The target is a STAS/SEC14 domain-containing protein from Hymenobacteraceae.

Target sequence: MNNKWEVCSAHSNISLEYVSEQDWFYVKWSGHIHPDDVVAAATKFLELQQEKRCPKLLNDKSEVTGEWEEANDWLEYEWMPQVEKLGLQYLALVLSRDMHDLSTAQNLQRRVSNLCQVGLFNDVPSAQEWLSSFAVPKQR

Starting nanobody (VHH) binder, numbered sequentially along the chain: QLQLVESGGGLVQAGGSLRLSCTASGSYTFMGWFRQGPGKEREFVAVILARNGRTYYVDSVKGRFTISRDNAKNTLYLQMNSLKSEDTAVYYCAALADSDDARLYWGKGTRVTVSS

Structure prediction before any mutation:
Amino acid sequence: MNNKWEVCSAHSNISLEYVSEQDWFYVKWSGHIHPDDVVAAATKFLELQQEKRCPKLLNDKSEVTGEWEEANDWLEYEWMPQVEKLGLQYLALVLSRDMHDLSTAQNLQRRVSNLCQVGLFNDVPSAQEWLSSFAVPKQR
Amino acid sequence: QLQLVESGGGLVQAGGSLRLSCTASGSYTFMGWFRQGPGKEREFVAVILARNGRTYYVDSVKGRFTISRDNAKNTLYLQMNSLKSEDTAVYYCAALADSDDARLYWGKGTRVTVSS
């Protein structure tokens, strides 16, 4: 059973892992990211969500550099409505140290809060604790 | 049912150009173009946001490829210029049906082979 996938470019690597014990996806970003990398990884998640219908996503950007604000329009209008229909209910965003990342994540949070609960975190353990606080059966 | 038909692939020399087309039947929103090279996972190439026409490209094709759409013809295009051997892949278009099931549809793909 394959539970791990990668989206690679010359400057970034994004791993996606379905964590069956917690019933969440863990997405970890490495390197230097651009808005197009966010769209690439988000489209991979949408593909996987067709089967997995996972209620929780932990998005870990704690170790990356780069700006991704221009992806938020696509995420709001193309991505979030589809992944929500496929069962996503909780999105935990672990922030990088990039000075723009908080504002970009808050912008996304405001855009999509009517469809999905979005939490912002400075570290993975806090995001995991938050996601674990919700007892949500899969919508299958 | 939504069906996607790609065309325009073929054999081309490095530095050449090809134009891919994808025609959809039914109600849909085009997402974009993806490709799968030998021994690789399918990767994002270009998407176009239906709301305002904003485009996003994988870094390796920026400046060389252009995604566009013709709503009157129900067709999505990928203009590929300055082709390189690393562009060799099966190219797929993807779209979402206008339905509540959020189903992602793929074409059968069109092969592009770039020879040096």
């Amino acid at each position: 059973m394959n539970n791990k996938w990668e989206v690679c470019s010359a400057h970034s690597n994004i791993s996606l892992e379905y964590v069956s014990e917690q019933d969440w996806f863990y997405v970890k970003w490495s390197g230097h990211i651009h808005p197009d990398d966010v769209v690439a990884a988000a489209t991979k998640f949408l593909e996987l969500q067709q089967e997995k219908r996972c209620p929780k996503l932990l998005n870990d950007k704690s170790e990356v550099t780069g700006e991704w604000e221009e992806a938020n329009d696509w995420l709001e209008y193309e991505w979030m409505p589809q992944v929500e229909k496929l069962g996503l209910q909780y999105l935990a965003l672990v922030l990088s140290r990039d000075m723009h990342d908080l504002s970009t994540a808050q912008n996304l949070q405001r855009r999509v809060s009517n469809l999905c609960q979005v939490g912002l975190f400075n570290d993975v353990p806090s995001a995991q604790e938050w996601l674990s606080s919700f007892a949500v059966p899969k919508q299958r | 049912q939504l069906q996607l038909v790609e065309s325009g692939g073929g054999l081309v020399q490095a530095g050449g150009s090809l134009r891919l087309s994808c025609t959809a039947s039914g109600s849909y929103t085009f997402m974009g173009w993806f490709r799968q090279g030998p021994g690789k996972e399918r990767e994002f190439v270009a998407v176009i946001l239906a709301r305002n026409g904003r485009t996003y490209y994988v870094d390796s094709v920026k400046g060389r490829f252009t995604i566009s759409r013709d709503n009157a013809k129900n067709t999505l295009y990928l203009q590929m210029n300055s082709l390189k051997s690393e562009d060799t892949a099966v190219y797929y278009c993807a779209a979402l049906a206008d339905s509540d099931d959020a189903r992602l549809y793929w074409g059968k793909g069109t092969r592009v082979t770039v020879s040096s």

All structures and binding effects described here are computed predictions, not measurements.

## Round 1: Arg51

The first substitution is arginine 51 to glycine, removing a side chain that forms a salt bridge with target Asp73 and rests against Tyr77. It sharply lowers predicted affinity, so the starting design remains the parent sequence, on which new substitutions are made. The variant cannot be placed reliably on the target, suggesting that the arginine is an anchor, though glycine's flexibility could also matter.

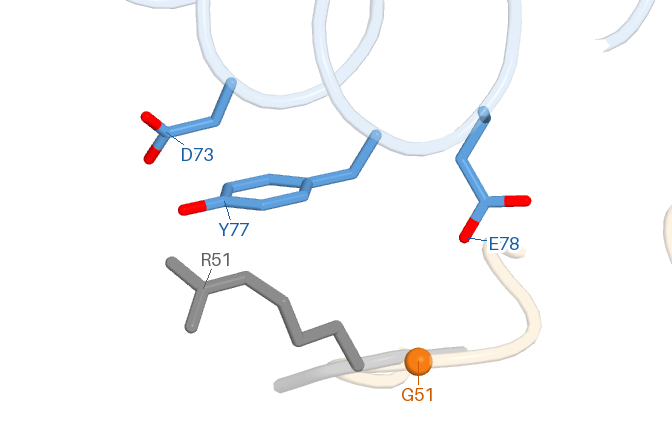
Arginine 51 to glycine, with the old side chain in gray, the new residue in orange and target Asp73, Tyr77 and Glu78 in blue. In every panel, a dashed line is a polar contact in that particular model; a bond that most other predictions lack is treated as absent in the text.

## Round 2: Asn52

Asparagine 52 to arginine replaces a hydrogen-bond partner of target Asp73. In this variant, the binder's modelled hold is weaker, and the parent sequence stands. Arg52 forms a salt bridge with Asp73 and binder Leu96 reaches target Leu46, but binder Arg51 and Glu41 lose their bridges to Asp73 and target Lys44, respectively. The adjacent arginines may compete for acidic partners.

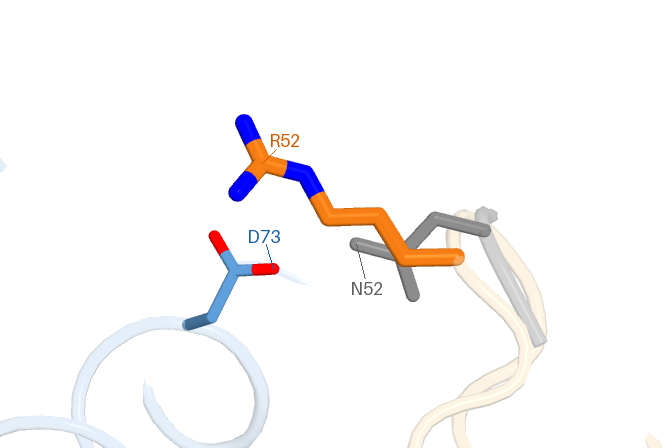
Asparagine 52 to arginine, beside target Asp73.

## Round 3: Ala102

Alanine 102 to glycine removes a methyl group where the binder meets target Gln82, Lys85 and Leu86. The predicted verdict is roughly neutral for binding, and alanine stays. Those contacts disappear, while the residue's backbone hydrogen bond to target Gln50 survives, so the methyl group seems to contribute little.

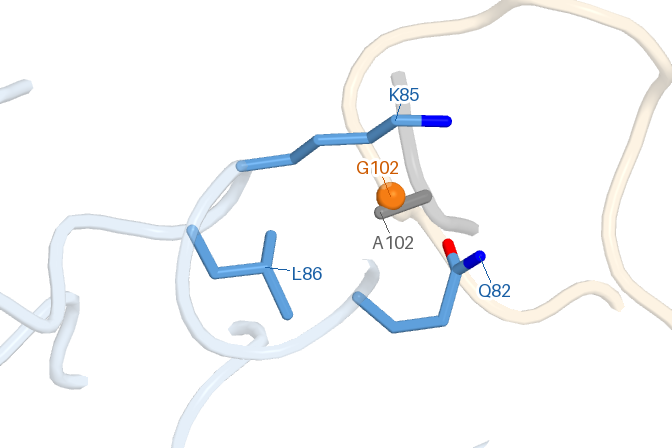
Alanine 102 to glycine, with target Gln82, Lys85 and Leu86.

## Round 4: Leu49 and Ser99

This round pairs leucine 49 to isoleucine with serine 99 to threonine. Leu49 lies against target Asp73, Trp74 and Glu78, while Ser99 only grazes target Lys85. By the model's reckoning, the variant is a stronger binder than the parent sequence, and both substitutions carry forward.

Ile49 retains the Trp74 and Glu78 contacts, and Thr99 stays peripheral. Binder Phe30 now meets target Leu46 and binder Arg51 adds a salt bridge to Glu78, although binder Asn52 and Tyr56 lose hydrogen bonds. Side chains that branch near the backbone may settle the loops differently, but neither substitution can be credited alone.

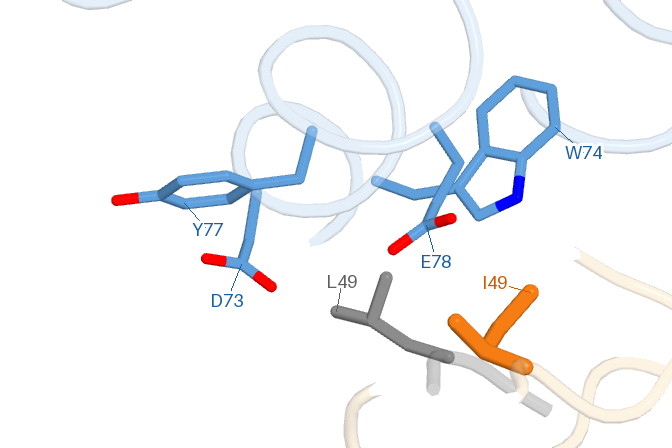
Leucine 49 to isoleucine, with target Asp73, Trp74, Tyr77 and Glu78.

## Round 5: Arg54

Arginine 54 to serine replaces a salt-bridge partner of target Glu70. The serine form is predicted to grip the target less tightly and is set aside. Ser54 makes no lasting contact, probably because it has neither the reach nor the charge to engage the glutamate.

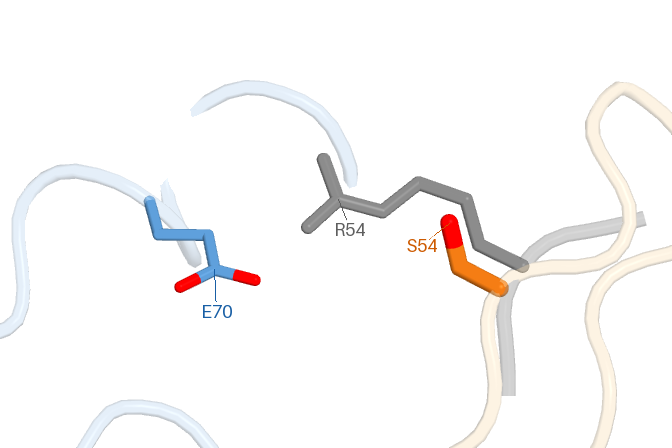
Arginine 54 to serine, near target Glu70.

## Round 6: Arg54

Arginine 54 to tyrosine puts an aromatic ring in place of the charge paired with target Glu70. The modelled complex is likely much looser than with the parent sequence, which is retained. Tyrosine also finds no stable partner, suggesting that bulk cannot stand in for positive charge here.

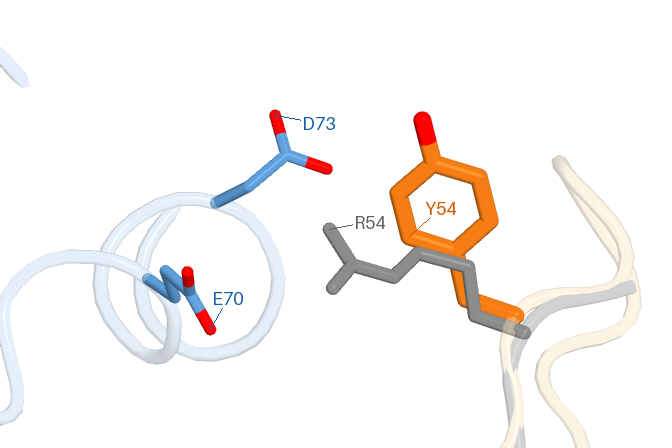
Arginine 54 to tyrosine, with target Glu70 and Asp73.

## Round 7: Arg51

Arginine 51 to alanine shortens a side chain that now bridges target Asp73 and Glu78 and leans on Tyr77. This greatly lowers computed affinity and is not kept. No dependable binding arrangement emerges. Since alanine lacks glycine's unusual flexibility, the missing arginine side chain is the likelier cause of both losses.

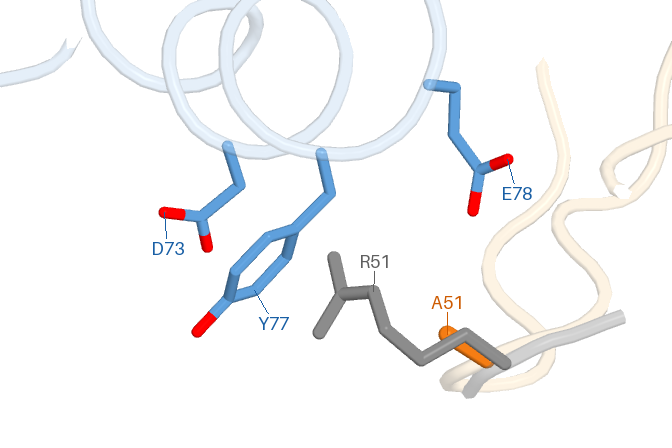
Arginine 51 to alanine, with target Asp73, Tyr77 and Glu78.

## Round 8: Asn52

Asparagine 52 to arginine returns in the current parent sequence, where Asn52 only brushes target Asp73. In this variant, the predicted hold is far weaker, so asparagine stays.

Arg52 bridges to Asp73 and binder Tyr56 meets target Pro35. However, binder Arg42 and Arg51 lose salt bridges to target Glu47 and Glu78, respectively, and binder Tyr57 loses its backbone hydrogen bond to target Asp36. Again, the new charge pair appears to come at the expense of established ones.

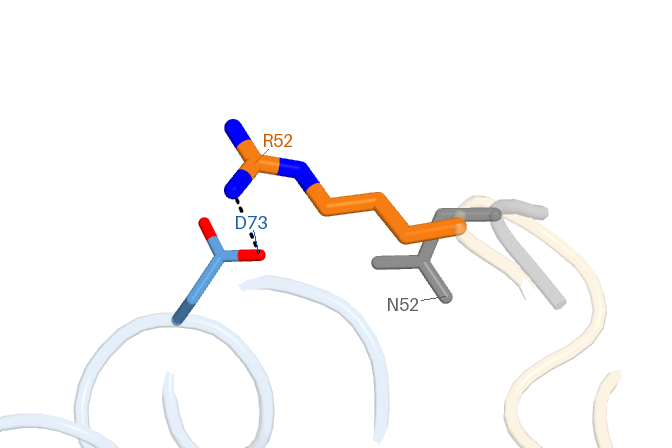
Asparagine 52 to arginine, shown with target Asp73.

## Round 9: Arg54 and Arg103

Arginine 54 to tyrosine is combined with arginine 103 to histidine. Arg54 pairs with target Glu70, whereas Arg103 hardly reaches target Gln50. The computed verdict is destabilizing for binding, and neither is adopted.

Tyr54 again has no persistent contact, His103 stays marginal, and binder Tyr57 loses its bond to target Asp36. The penalty is smaller than for tyrosine alone, hinting that replacing Arg103 offsets some of it.

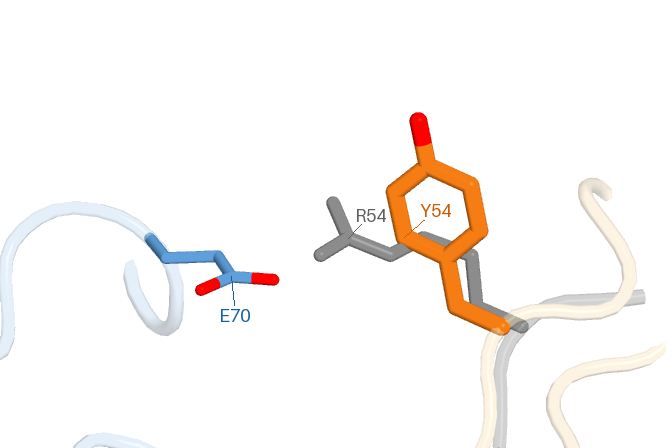
Arginine 54 to tyrosine, near target Glu70.

## Round 10: Asn52 and Leu104

The substitutions are asparagine 52 to aspartate and leucine 104 to threonine. Asn52 skims target Asp73, while Leu104 sits against target Glu47 and Gln50, with a backbone hydrogen bond to the latter. By the model's reckoning, this is a much weaker binder than the parent sequence, and it is dropped.

Its position on the target is uncertain. Aspartate may repel Asp73, and threonine may cover less surface than leucine, but the two effects cannot be separated.

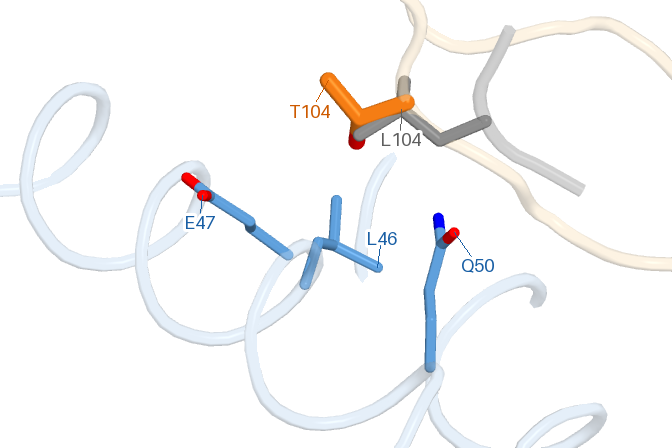
Leucine 104 to threonine, with target Leu46, Glu47 and Gln50.

## Round 11: Asp101

Aspartate 101 to tryptophan alters a residue with no consistent target contact. The tryptophan form is expected to grip far less tightly and is discarded. No reliable complex is predicted, and direct contacts do not explain why. The large ring, or the loss of aspartate, may distort the loop carrying binder Ala102 and Leu104.

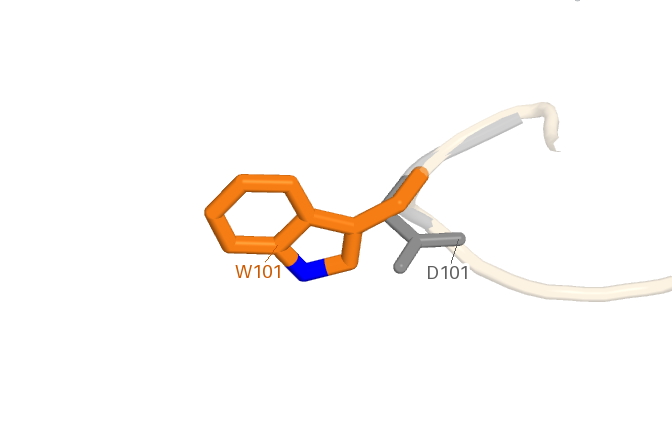
Aspartate 101 to tryptophan, with no target residue close enough to be drawn.

## Round 12: Ile49 and Arg103

Isoleucine 49 to leucine accompanies arginine 103 to leucine. Ile49 contacts target Trp74 and Glu78, and Arg103 grazes target Gln50. The predicted complex is likely looser than with the parent sequence, which stands.

Both leucines keep those contacts. Binder Asn52 and Tyr56 regain their hydrogen bonds and Tyr56 meets target Pro35, but binder Arg51 and Arg54 lose their bridges to target Glu78 and Glu70. Those losses may outweigh the gains, though either substitution could be responsible.

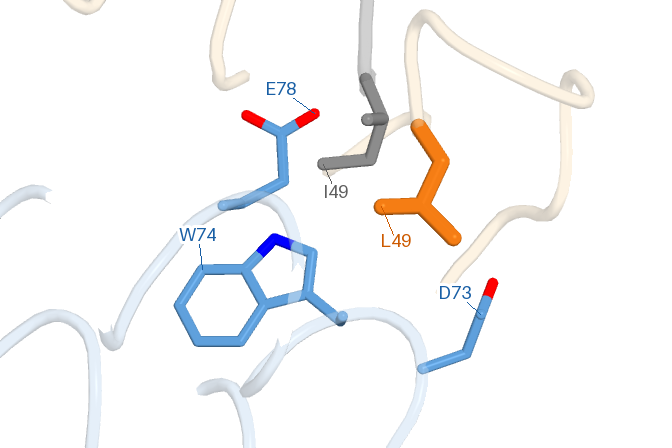
Isoleucine 49 to leucine, with target Asp73, Trp74 and Glu78.

## Round 13: Arg51

Arginine 51 to lysine preserves the positive charge that meets target Asp73, Tyr77 and Glu78. It lowers predicted affinity steeply, and arginine is retained.

Lys51 still rests on Tyr77 but forms neither salt bridge. Binder Ala50 and Tyr56 gain hydrogen bonds, while Phe30 and Ala102 lose some packing. Charge alone seems insufficient: arginine's broad guanidinium group can engage carboxylates in ways that lysine's single amine cannot.

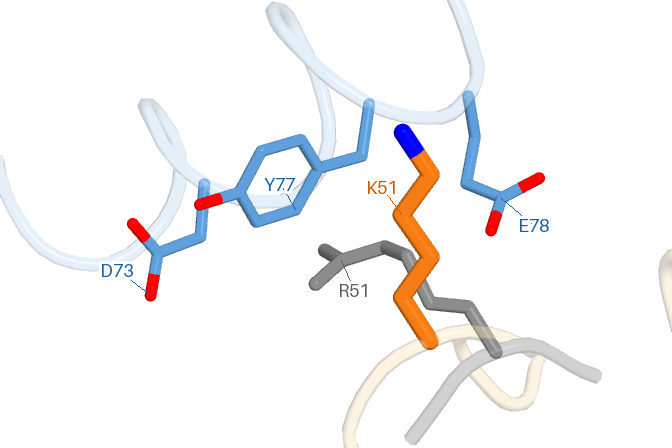
Arginine 51 to lysine, with target Asp73, Tyr77 and Glu78.

## Round 14: Arg103

Arginine 103 to threonine changes a residue in only glancing contact with target Gln50. In this variant, the modelled hold is stronger, and it becomes the parent sequence.

Thr103 is equally peripheral. Binder Phe30 gains contact with target Trp74 and binder Asn52 bonds to target Asp73, while Arg51 gives up its bridge to target Glu78. The contacts offer no clear explanation, so the benefit may come indirectly through loop shape.

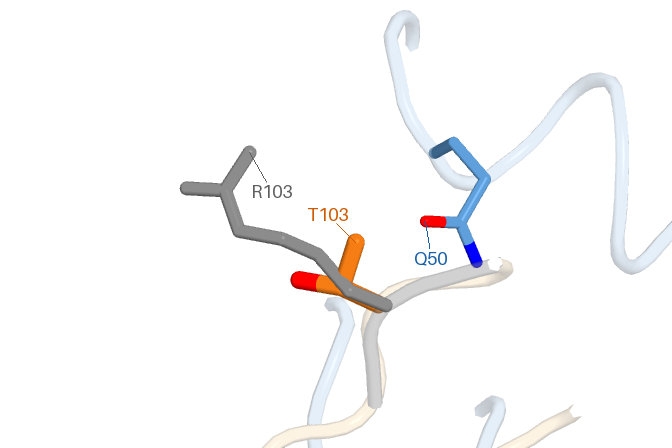
Arginine 103 to threonine, near target Gln50.

## Round 15: Arg54

Arginine 54 to serine is repeated in the new parent sequence, where Arg54 both lies against target Glu70 and pairs with its charge. The predicted verdict is destabilizing for binding, and arginine stays. Serine again holds no contact, supporting the inference that this salt bridge is useful.

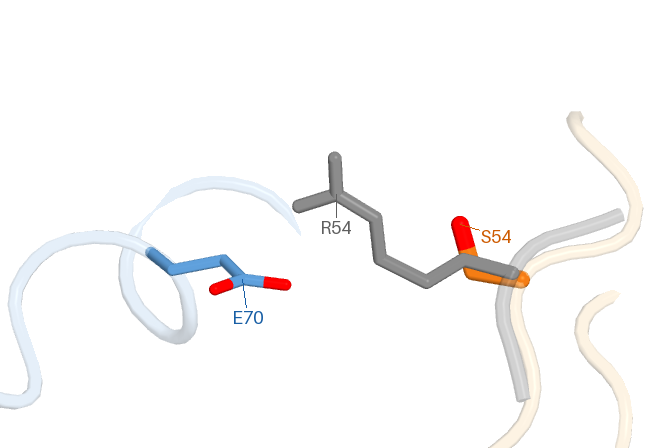
Arginine 54 to serine, shown with target Glu70.

## Round 16: Tyr56

Tyrosine 56 to asparagine replaces a ring that covers target Pro35, Asp36 and Val39. By the model's reckoning, the variant binds far more weakly than the parent sequence, and it is not kept. It has no well-defined placement, plausibly because a short polar amide cannot cover this partly hydrophobic patch.

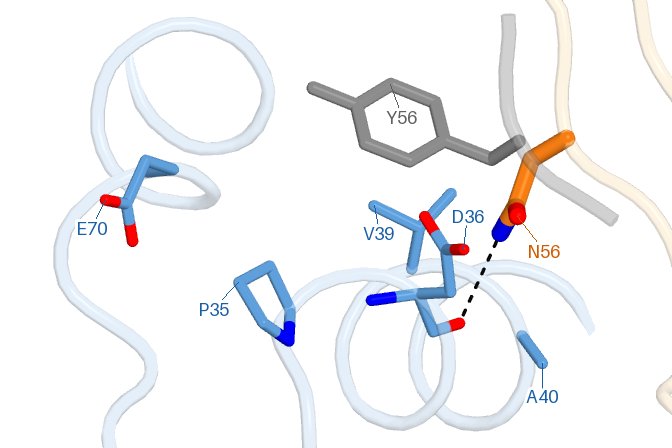
Tyrosine 56 to asparagine, with target Pro35, Asp36, Val39, Ala40 and Glu70.

## Round 17: Thr29

Threonine 29 to isoleucine enlarges a residue that scarcely reaches target Glu78 and Gln82. The isoleucine form is predicted to grip much more tightly and is kept.

Ile29 fits against both residues, and binder Arg51 recovers its Glu78 bridge, although binder Asn52 loses its bond to target Asp73. The longer nonpolar side chain probably fills a gap beside the methylene groups of the glutamate and glutamine.

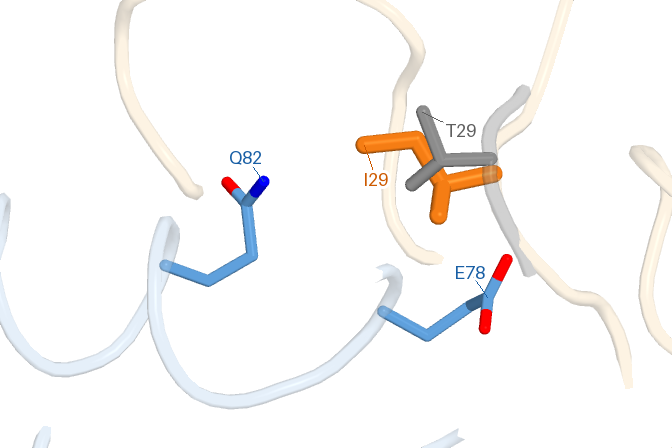
Threonine 29 to isoleucine, with target Glu78 and Gln82.

## The resulting design

The best design carries threonine 29 to isoleucine, leucine 49 to isoleucine, serine 99 to threonine and arginine 103 to threonine. Its predicted binding is far stronger than the starting design's, and its interface is modelled with confidence.

Final sequence: QLQLVESGGGLVQAGGSLRLSCTASGSYIFMGWFRQGPGKEREFVAVIIARNGRTYYVDSVKGRFTISRDNAKNTLYLQMNSLKSEDTAVYYCAALADTDDATLYWGKGTRVTVSS

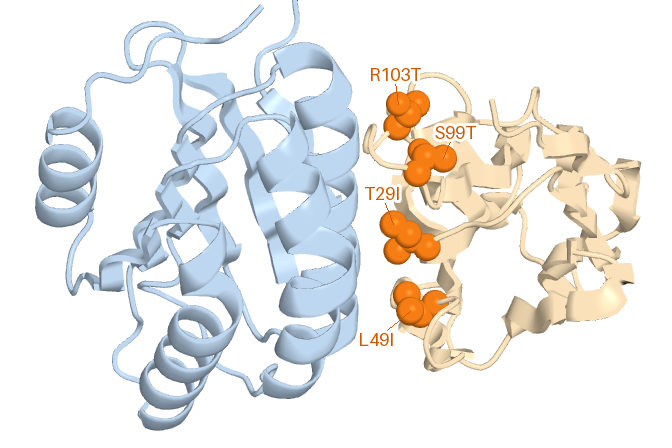
The final complex, with the target in pale blue, the binder in pale orange and side chains that differ from the start as orange spheres.

## What the predictions favor

The predictions favor arginine at binder position 51, facing target Asp73, Tyr77 and Glu78, where even lysine is a poor replacement. They also prefer arginine at 54, although its bridge to target Glu70 is not among the final design's contacts.

Around these charges, they favor close packing: isoleucine at 29, tyrosine at 56, and isoleucine at 49, whose gain comes paired with threonine at 99. Threonine is preferred to arginine at 103, and position 102 accepts alanine or glycine, both keeping the backbone bond to target Gln50. Binder Arg42, Leu104 and Trp106 meet target Glu47, and binder Lys62 pairs with target Asp36, but none is tested alone.

The predictions argue against arginine at 52, a small polar residue at 56, tryptophan at 101, and aspartate at 52 combined with threonine at 104. On this acidic surface, they favor keeping the well-placed arginines and improving the packing beside them.